# Mutations in a nanobody designed against a DUF3568 family protein

The target is a DUF3568 family protein from Planctomycetota.

Target sequence: MKTRIIWAALLSTVALAPLGCKTTIVDPVSQSRATYRMGKLTAEEPREIDAVYTASEQAMSELGLKVVQRTKDALQAELVARDAQDKKVSVKLLSITKDTTRVTIDISPVEKAQRIHSAIRDNLGL

Starting nanobody, numbered sequentially along the chain: QVQLQESGGGLVQAGGSLRLSCAASGRTDDILMYAWFRQTPGKEREFVAAINWRDDYTLYADSVKGRLTISRGNAKNTVSLQMNVLKPDDTAVYYCAAKSGDGDYGFDYWGQGTQVTVSS

Backbone model:
Amino acid sequence: MKTRIIWAALLSTVALAPLGCKTTIVDPVSQSRATYRMGKLTAEEPREIDAVYTASEQAMSELGLKVVQRTKDALQAELVARDAQDKKVSVKLLSITKDTTRVTIDISPVEKAQRIHSAIRDNLGL
Amino acid sequence: QVQLQESGGGLVQAGGSLRLSCAASGRTDDILMYAWFRQTPGKEREFVAAINWRDDYTLYADSVKGRLTISRGNAKNTVSLQMNVLKPDDTAVYYCAAKSGDGDYGFDYWGQGTQVTVSS
């Protein structure tokens, strides 16, 4: 009895996003949402900017990223780091409300940005 | 496109008050935040105050807390900066800036600036 296994090519409905399109990323554990566009992951976190800054600095250290620049004021913050291949990574923060901070992570590929984002969220208890 | 026009700058004696205004025109319905920045010659532009246009959350640079107040202006799409107890160190060109909701980190739109001069 021959069972014909038709390898239907999984039509991955991966929409081919043209350059400049926004991709929504959902973390399967926390159900948090981020967007990835033009090499940048953006998410809003329910924490004030000082807390997110501390969590971000800790996340970069935990991931072996060497922070080489730090700027911070009441509105904005930036952490610039280098990875083991001396590639630039930036994490930028913007205070949106008293308890909401927008995080922008500038690194490719998206998987690296997601790792940093997840580490930040872990350090925030999210 | 959004255009920003500052007004209300001028010369004032130390300890005095001044009110700046910023009028936004064009496609303003997607603006997330308005802010004031200032710059003195030879220095980088610095943050002064910001207002979230959706919930009126405000924040200030430490150097201006308690003296400067950002708010909605009386006219539609207008932002005010009330400046009290002015010091010579407040002398600068003041810029209005706006950030759209779908933009990245930086501010997308900038005014031409208005000069504030505080004499002793």

All structures and effects described here are computed predictions, and binding has not been measured.

## 1. D104L

In CDR3 of the nanobody, D104 forms a salt bridge with target K40. The D104L mutation leaves predicted stability essentially unchanged and is not retained. Leucine packs against target R37, M38 and K40, and backbone hydrogen bonds form with target R37 and T104. These gains probably offset the loss of the salt bridge and of the hydrogen bonds from binder G103 and Y105.

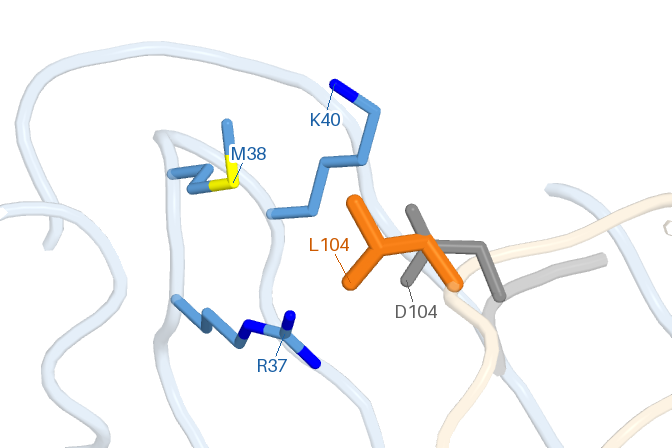
D104L beside target R37, M38 and K40, with the old side chain gray, the new one orange and target residues blue. Dashes in these pictures mark polar contacts in a single prediction; the text follows the consensus of the predictions, so the two can differ.

## 2. L32Q

L32, in CDR1, rests against target I96. Replacing it with glutamine is predicted to destabilize the complex. The new side chain only grazes target I96 and R102, and binder Y105 loses its hydrogen bond to target Q76. A polar amide seems a poorer partner for isoleucine.

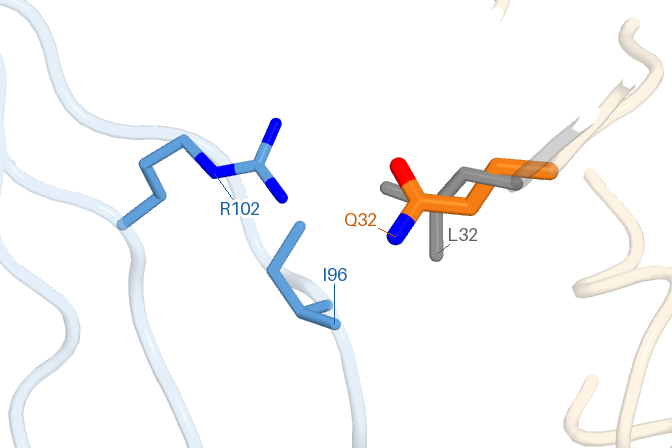
L32Q with target I96 and R102.

## 3. L32D+N52D+L59T+D104T

Binder L32 touches target I96, and D104 pairs with K40. In CDR2, N52 hydrogen-bonds to the backbone of target I96, while L59 covers A74 and L75. The variant is predicted to destabilize the complex severely. No reliable binding pose emerges, so no single mutation can be blamed, although placing two carboxylates near target I96 could be costly.

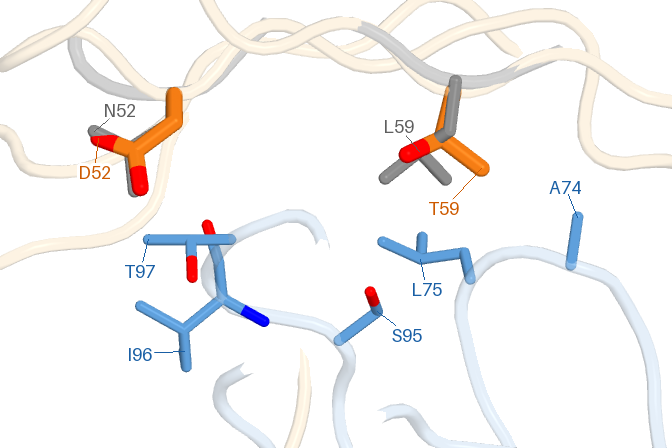
L59T and N52D laid onto the earlier design's pose, near target A74, L75 and I96.

## 4. A50T+K99R+Y105F+F107K

Binder A50, in CDR2, brushes target L75. In CDR3, K99 lies on target L94 close to R102, Y105 contacts Q76, K92 and L93, and F107 packs against L75. A large destabilization is predicted, and the pose becomes uncertain. Exchanging an aromatic ring for a charge beside target L75 is one possible cause.

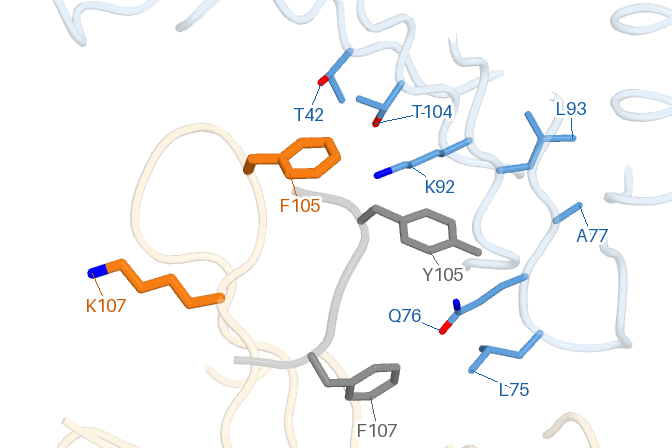
Y105F and F107K laid onto the earlier design's pose, near target L75, Q76, K92 and L93.

## 5. L32R+A50V+D104E+Y105F

This variant alters binder L32 on target I96, A50 beside L75, D104 at the K40 salt bridge, and Y105, which hydrogen-bonds to Q76. Together the mutations are predicted to destabilize the complex greatly. Without a dependable pose, contacts cannot explain the result, though arginine at 32 might be repelled by target R102.

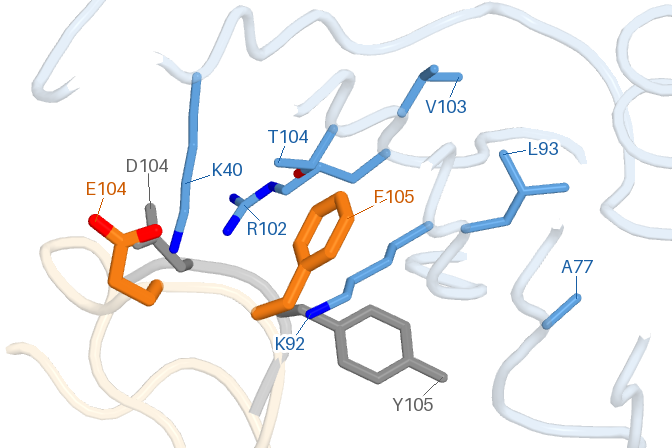
Y105F and D104E laid onto the earlier design's pose, near target K40, K92 and L93.

## 6. K99L

Binder K99 packs against target L94 with its positive charge close to target R102. K99L is predicted to stabilize the complex, and the variant becomes the best design so far. Leucine keeps the L94 contact, so the benefit probably comes from removing repulsion while preserving a nonpolar surface.

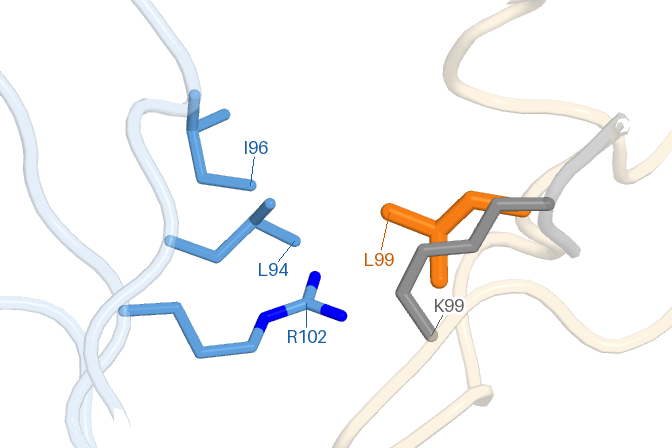
K99L with target L94, I96 and R102.

## 7. D55E+G101S+G103S+D104L

In the K99L design, CDR2 residue D55 grazes target T97. Binder G101 lightly touches target R102, and the backbone of G103 hydrogen-bonds to it. Binder D104 now pairs with target K22 and makes a backbone hydrogen bond to T104. The combination is predicted to stabilize the complex further and is carried forward.

Binder E55 packs against target T97, S101 takes over the backbone bond to R102 from position 103, and L104 lies on R37 and M38. The backbone of binder D102 also bonds to target R37. Since D104L alone was neutral in the starting design, the gain may depend on its companions or on K99L.

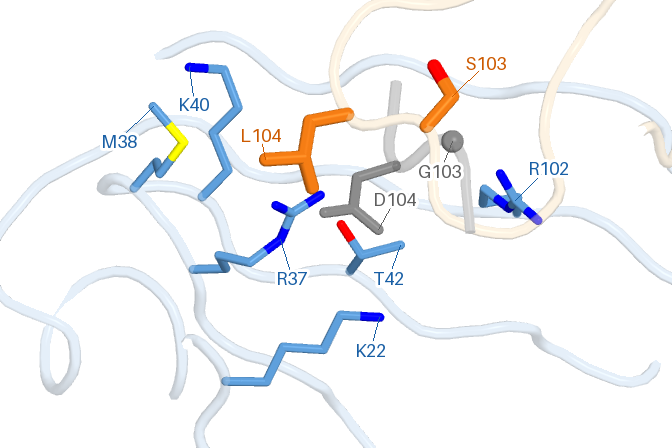
D104L and G103S with target K22, R37, M38 and R102.

## 8. Y57L

Y57, in CDR2, hydrogen-bonds to target S95 and stretches across I96, T97 and K98. With leucine in its place, the predicted destabilization is large. Leucine reaches target S95, T97 and K98 but loses the hydrogen bond and the I96 contact. Binder L32, F37 and F47 also lose contacts, suggesting that the tyrosine ring and hydroxyl help seat the whole nanobody.

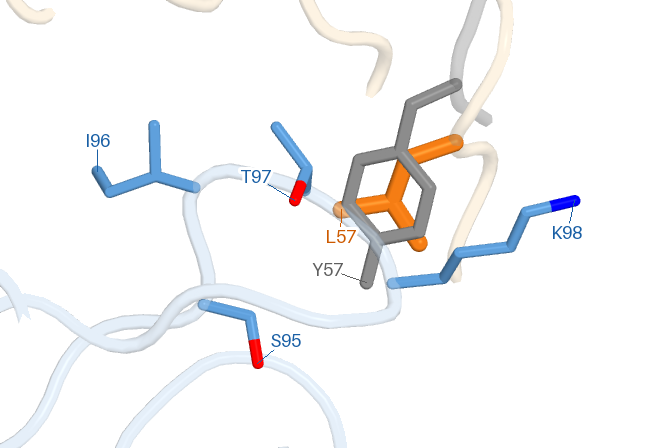
Y57L with target S95, I96, T97 and K98.

## 9. L32E+D102V+Y105Q+F107K

Binder L32 packs against target I96, Y105 against K40 and F107 against L75, while the backbone of D102 bonds to R37. These substitutions are predicted to destabilize the complex sharply. Binder E32 gains a salt bridge to target R102 but lies near the like-charged E44. Binder V102 and K107 make no lasting contact, and Q105 only skims target R37. One new ion pair apparently cannot replace so much packing.

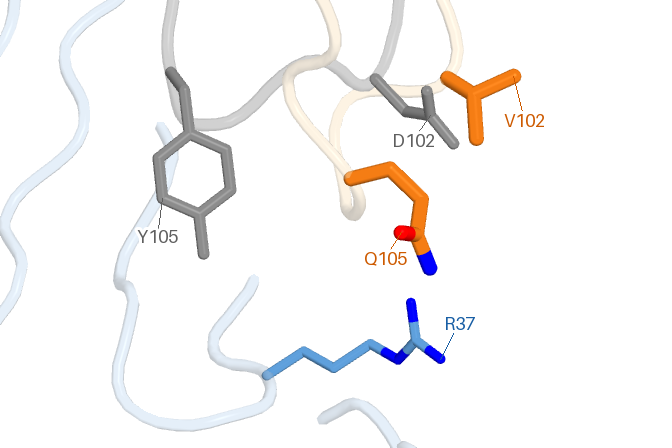
Y105Q and D102V near target R37, with the old binder laid onto the new pose.

## 10. N52G+Y57F+L104F+F107W

Binder N52 and Y57 hydrogen-bond to target I96 and S95, respectively; L104 covers R37 and M38, and F107 covers L75. The prediction is a much less stable complex. Binder F104 packs against target R37 and T42, and W107 keeps L75 while bonding to Q76. However, both CDR2 hydrogen bonds disappear, as do the backbone bonds of binder S101 and D102. Those losses probably outweigh the new contacts.

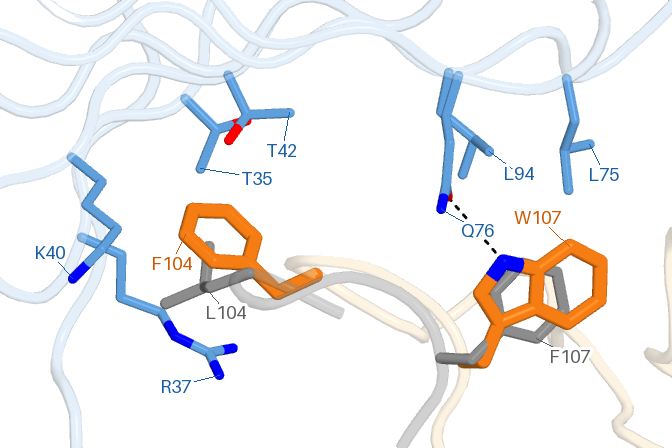
L104F and F107W with target R37, T42, L75 and Q76.

## 11. A50I

Binder A50 makes only marginal contact with target L75. Isoleucine here is predicted to destabilize the complex. It does pack against L75, but binder L32, F37 and F47 lose their contacts with target I96, L75 and A74, respectively. The branched side chain may act as a wedge between the two proteins.

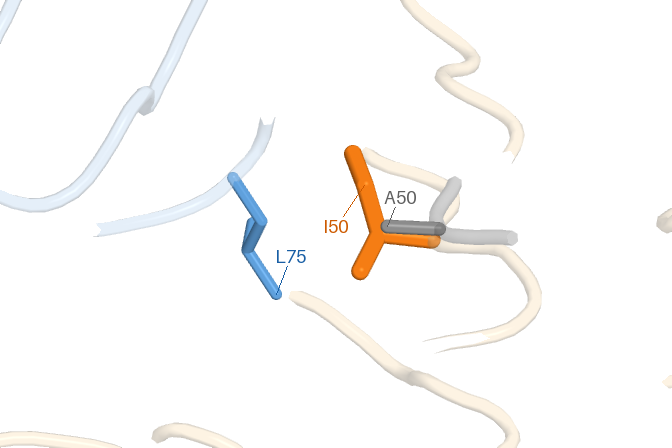
A50I with target L75.

## 12. D30G+Y57W+L99S+L104P

D30, in CDR1, has no persistent target contact. Binder Y57 spans target S95 to K98, L99 touches L94, and L104 touches R37 and M38. Substantial destabilization is predicted for this variant. Binder W57 covers the same stretch without the S95 hydrogen bond, S99 trades L94 packing for a bond to target R102, and P104 shifts to target K40 and T104. Despite several new contacts, framework packing on target A74 and L75 is reduced, which may contribute.

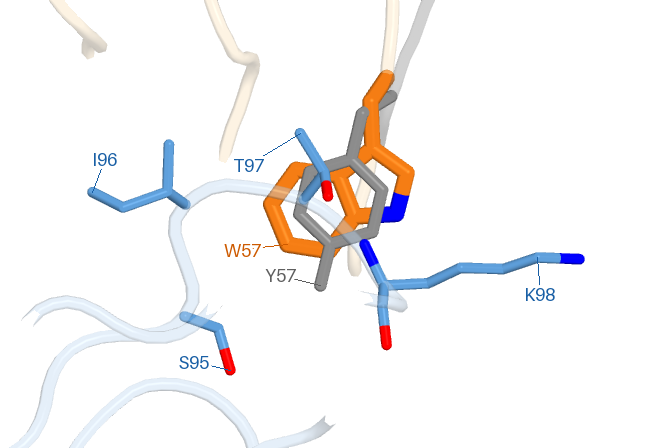
Y57W with target S95, I96, T97 and K98.

## 13. M33P+Y57G+S101G+L104I

M33, in CDR1, packs against target I96, and binder Y57 lies along S95 to K98. Binder S101 bonds to target R102 through its backbone, and L104 covers R37 and M38. The variant is predicted to destabilize the complex heavily. Its pose is unresolved, but removing the tyrosine side chain is a plausible cause, given the effect of Y57L alone.

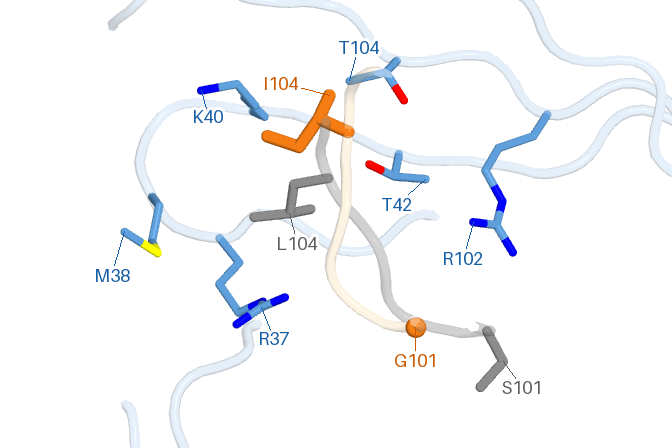
L104I and S101G laid onto the earlier design's pose, near target R37, M38 and R102.

## 14. E55T+D56G+L59P+L99I

Binder E55 rests on target T97, D56 has no regular partner, L59 covers A74 and L75, and L99 contacts L94. This set is predicted to stabilize the complex and gives the best design so far.

Binder T55, P59 and I99 touch the target only lightly, and G56 makes no lasting contact. Instead, binder M33 gains target L75 and L94, and A50 now packs against L75, although L32 and F37 lose contacts. The nanobody may settle differently onto the hydrophobic patch, but no single mutation can be credited.

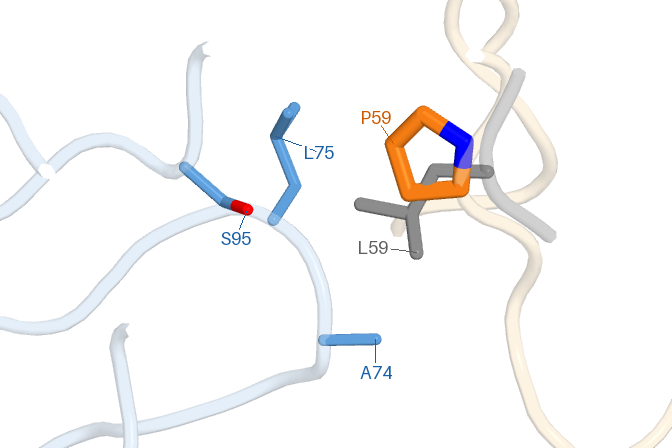
L59P with target A74, L75 and S95.

## 15. A50W+D102E+S103E+F107T

Binder A50 packs against target L75, and F107 against L75 and Q76. The backbone of binder D102 bonds to target R37, while S103 grazes R102. These mutations are predicted to destabilize the complex drastically and are not kept. No credible pose is obtained; tryptophan may crowd target L75 while threonine leaves it poorly covered.

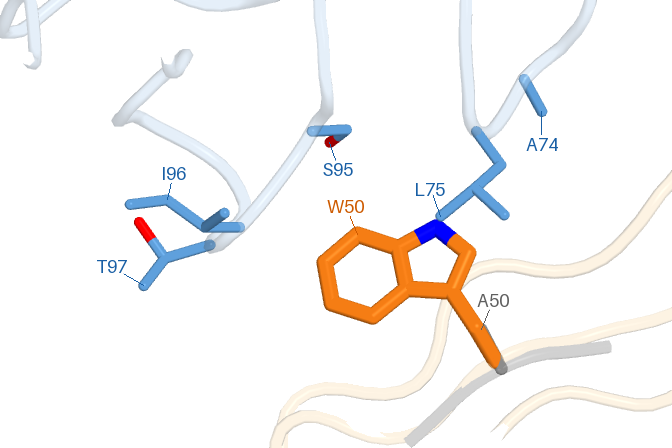
A50W laid onto the earlier design's pose, near target A74 and L75.

## What the predictions favor

The best design overall is variant 14, which differs from the start by D55T+D56G+L59P+K99I+G101S+G103S+D104L. Its complex is predicted to be far more stable, with a confidently modelled interface.

Final sequence: QVQLQESGGGLVQAGGSLRLSCAASGRTDDILMYAWFRQTPGKEREFVAAINWRTGYTPYADSVKGRLTISRGNAKNTVSLQMNVLKPDDTAVYYCAAISSDSLYGFDYWGQGTQVTVSS

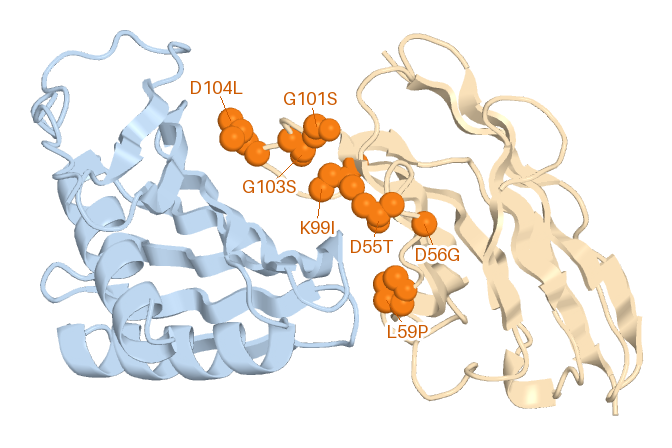
The final complex, with the target pale blue, the binder pale orange and side chains that differ from the start as orange spheres.

The predictions favor nonpolar cover for target L75, L94 and I96. Binder M33 reaches all three, while F47, A50 and F107 surround L75. Position 50 appears best kept small, and position 99 uncharged and aliphatic beside target L94 and R102.

Along target S95 to K98, the preferred partners are tyrosine at binder position 57, which supplies both packing and a hydrogen bond, and asparagine at 52, which bonds to the I96 backbone. The basic residues of the target do not appear to need salt bridges: the backbones of binder S101 and D102 bond to target R102 and R37, while L104 packs against R37, M38 and K40, and Y105 against K40.

The clearest things to avoid are losing Y57, enlarging A50 and placing a positive charge near target R102. A polar residue at binder position 32 was also unfavorable where tested. Replacing F107 is suspect too, although that evidence comes only from combined mutations.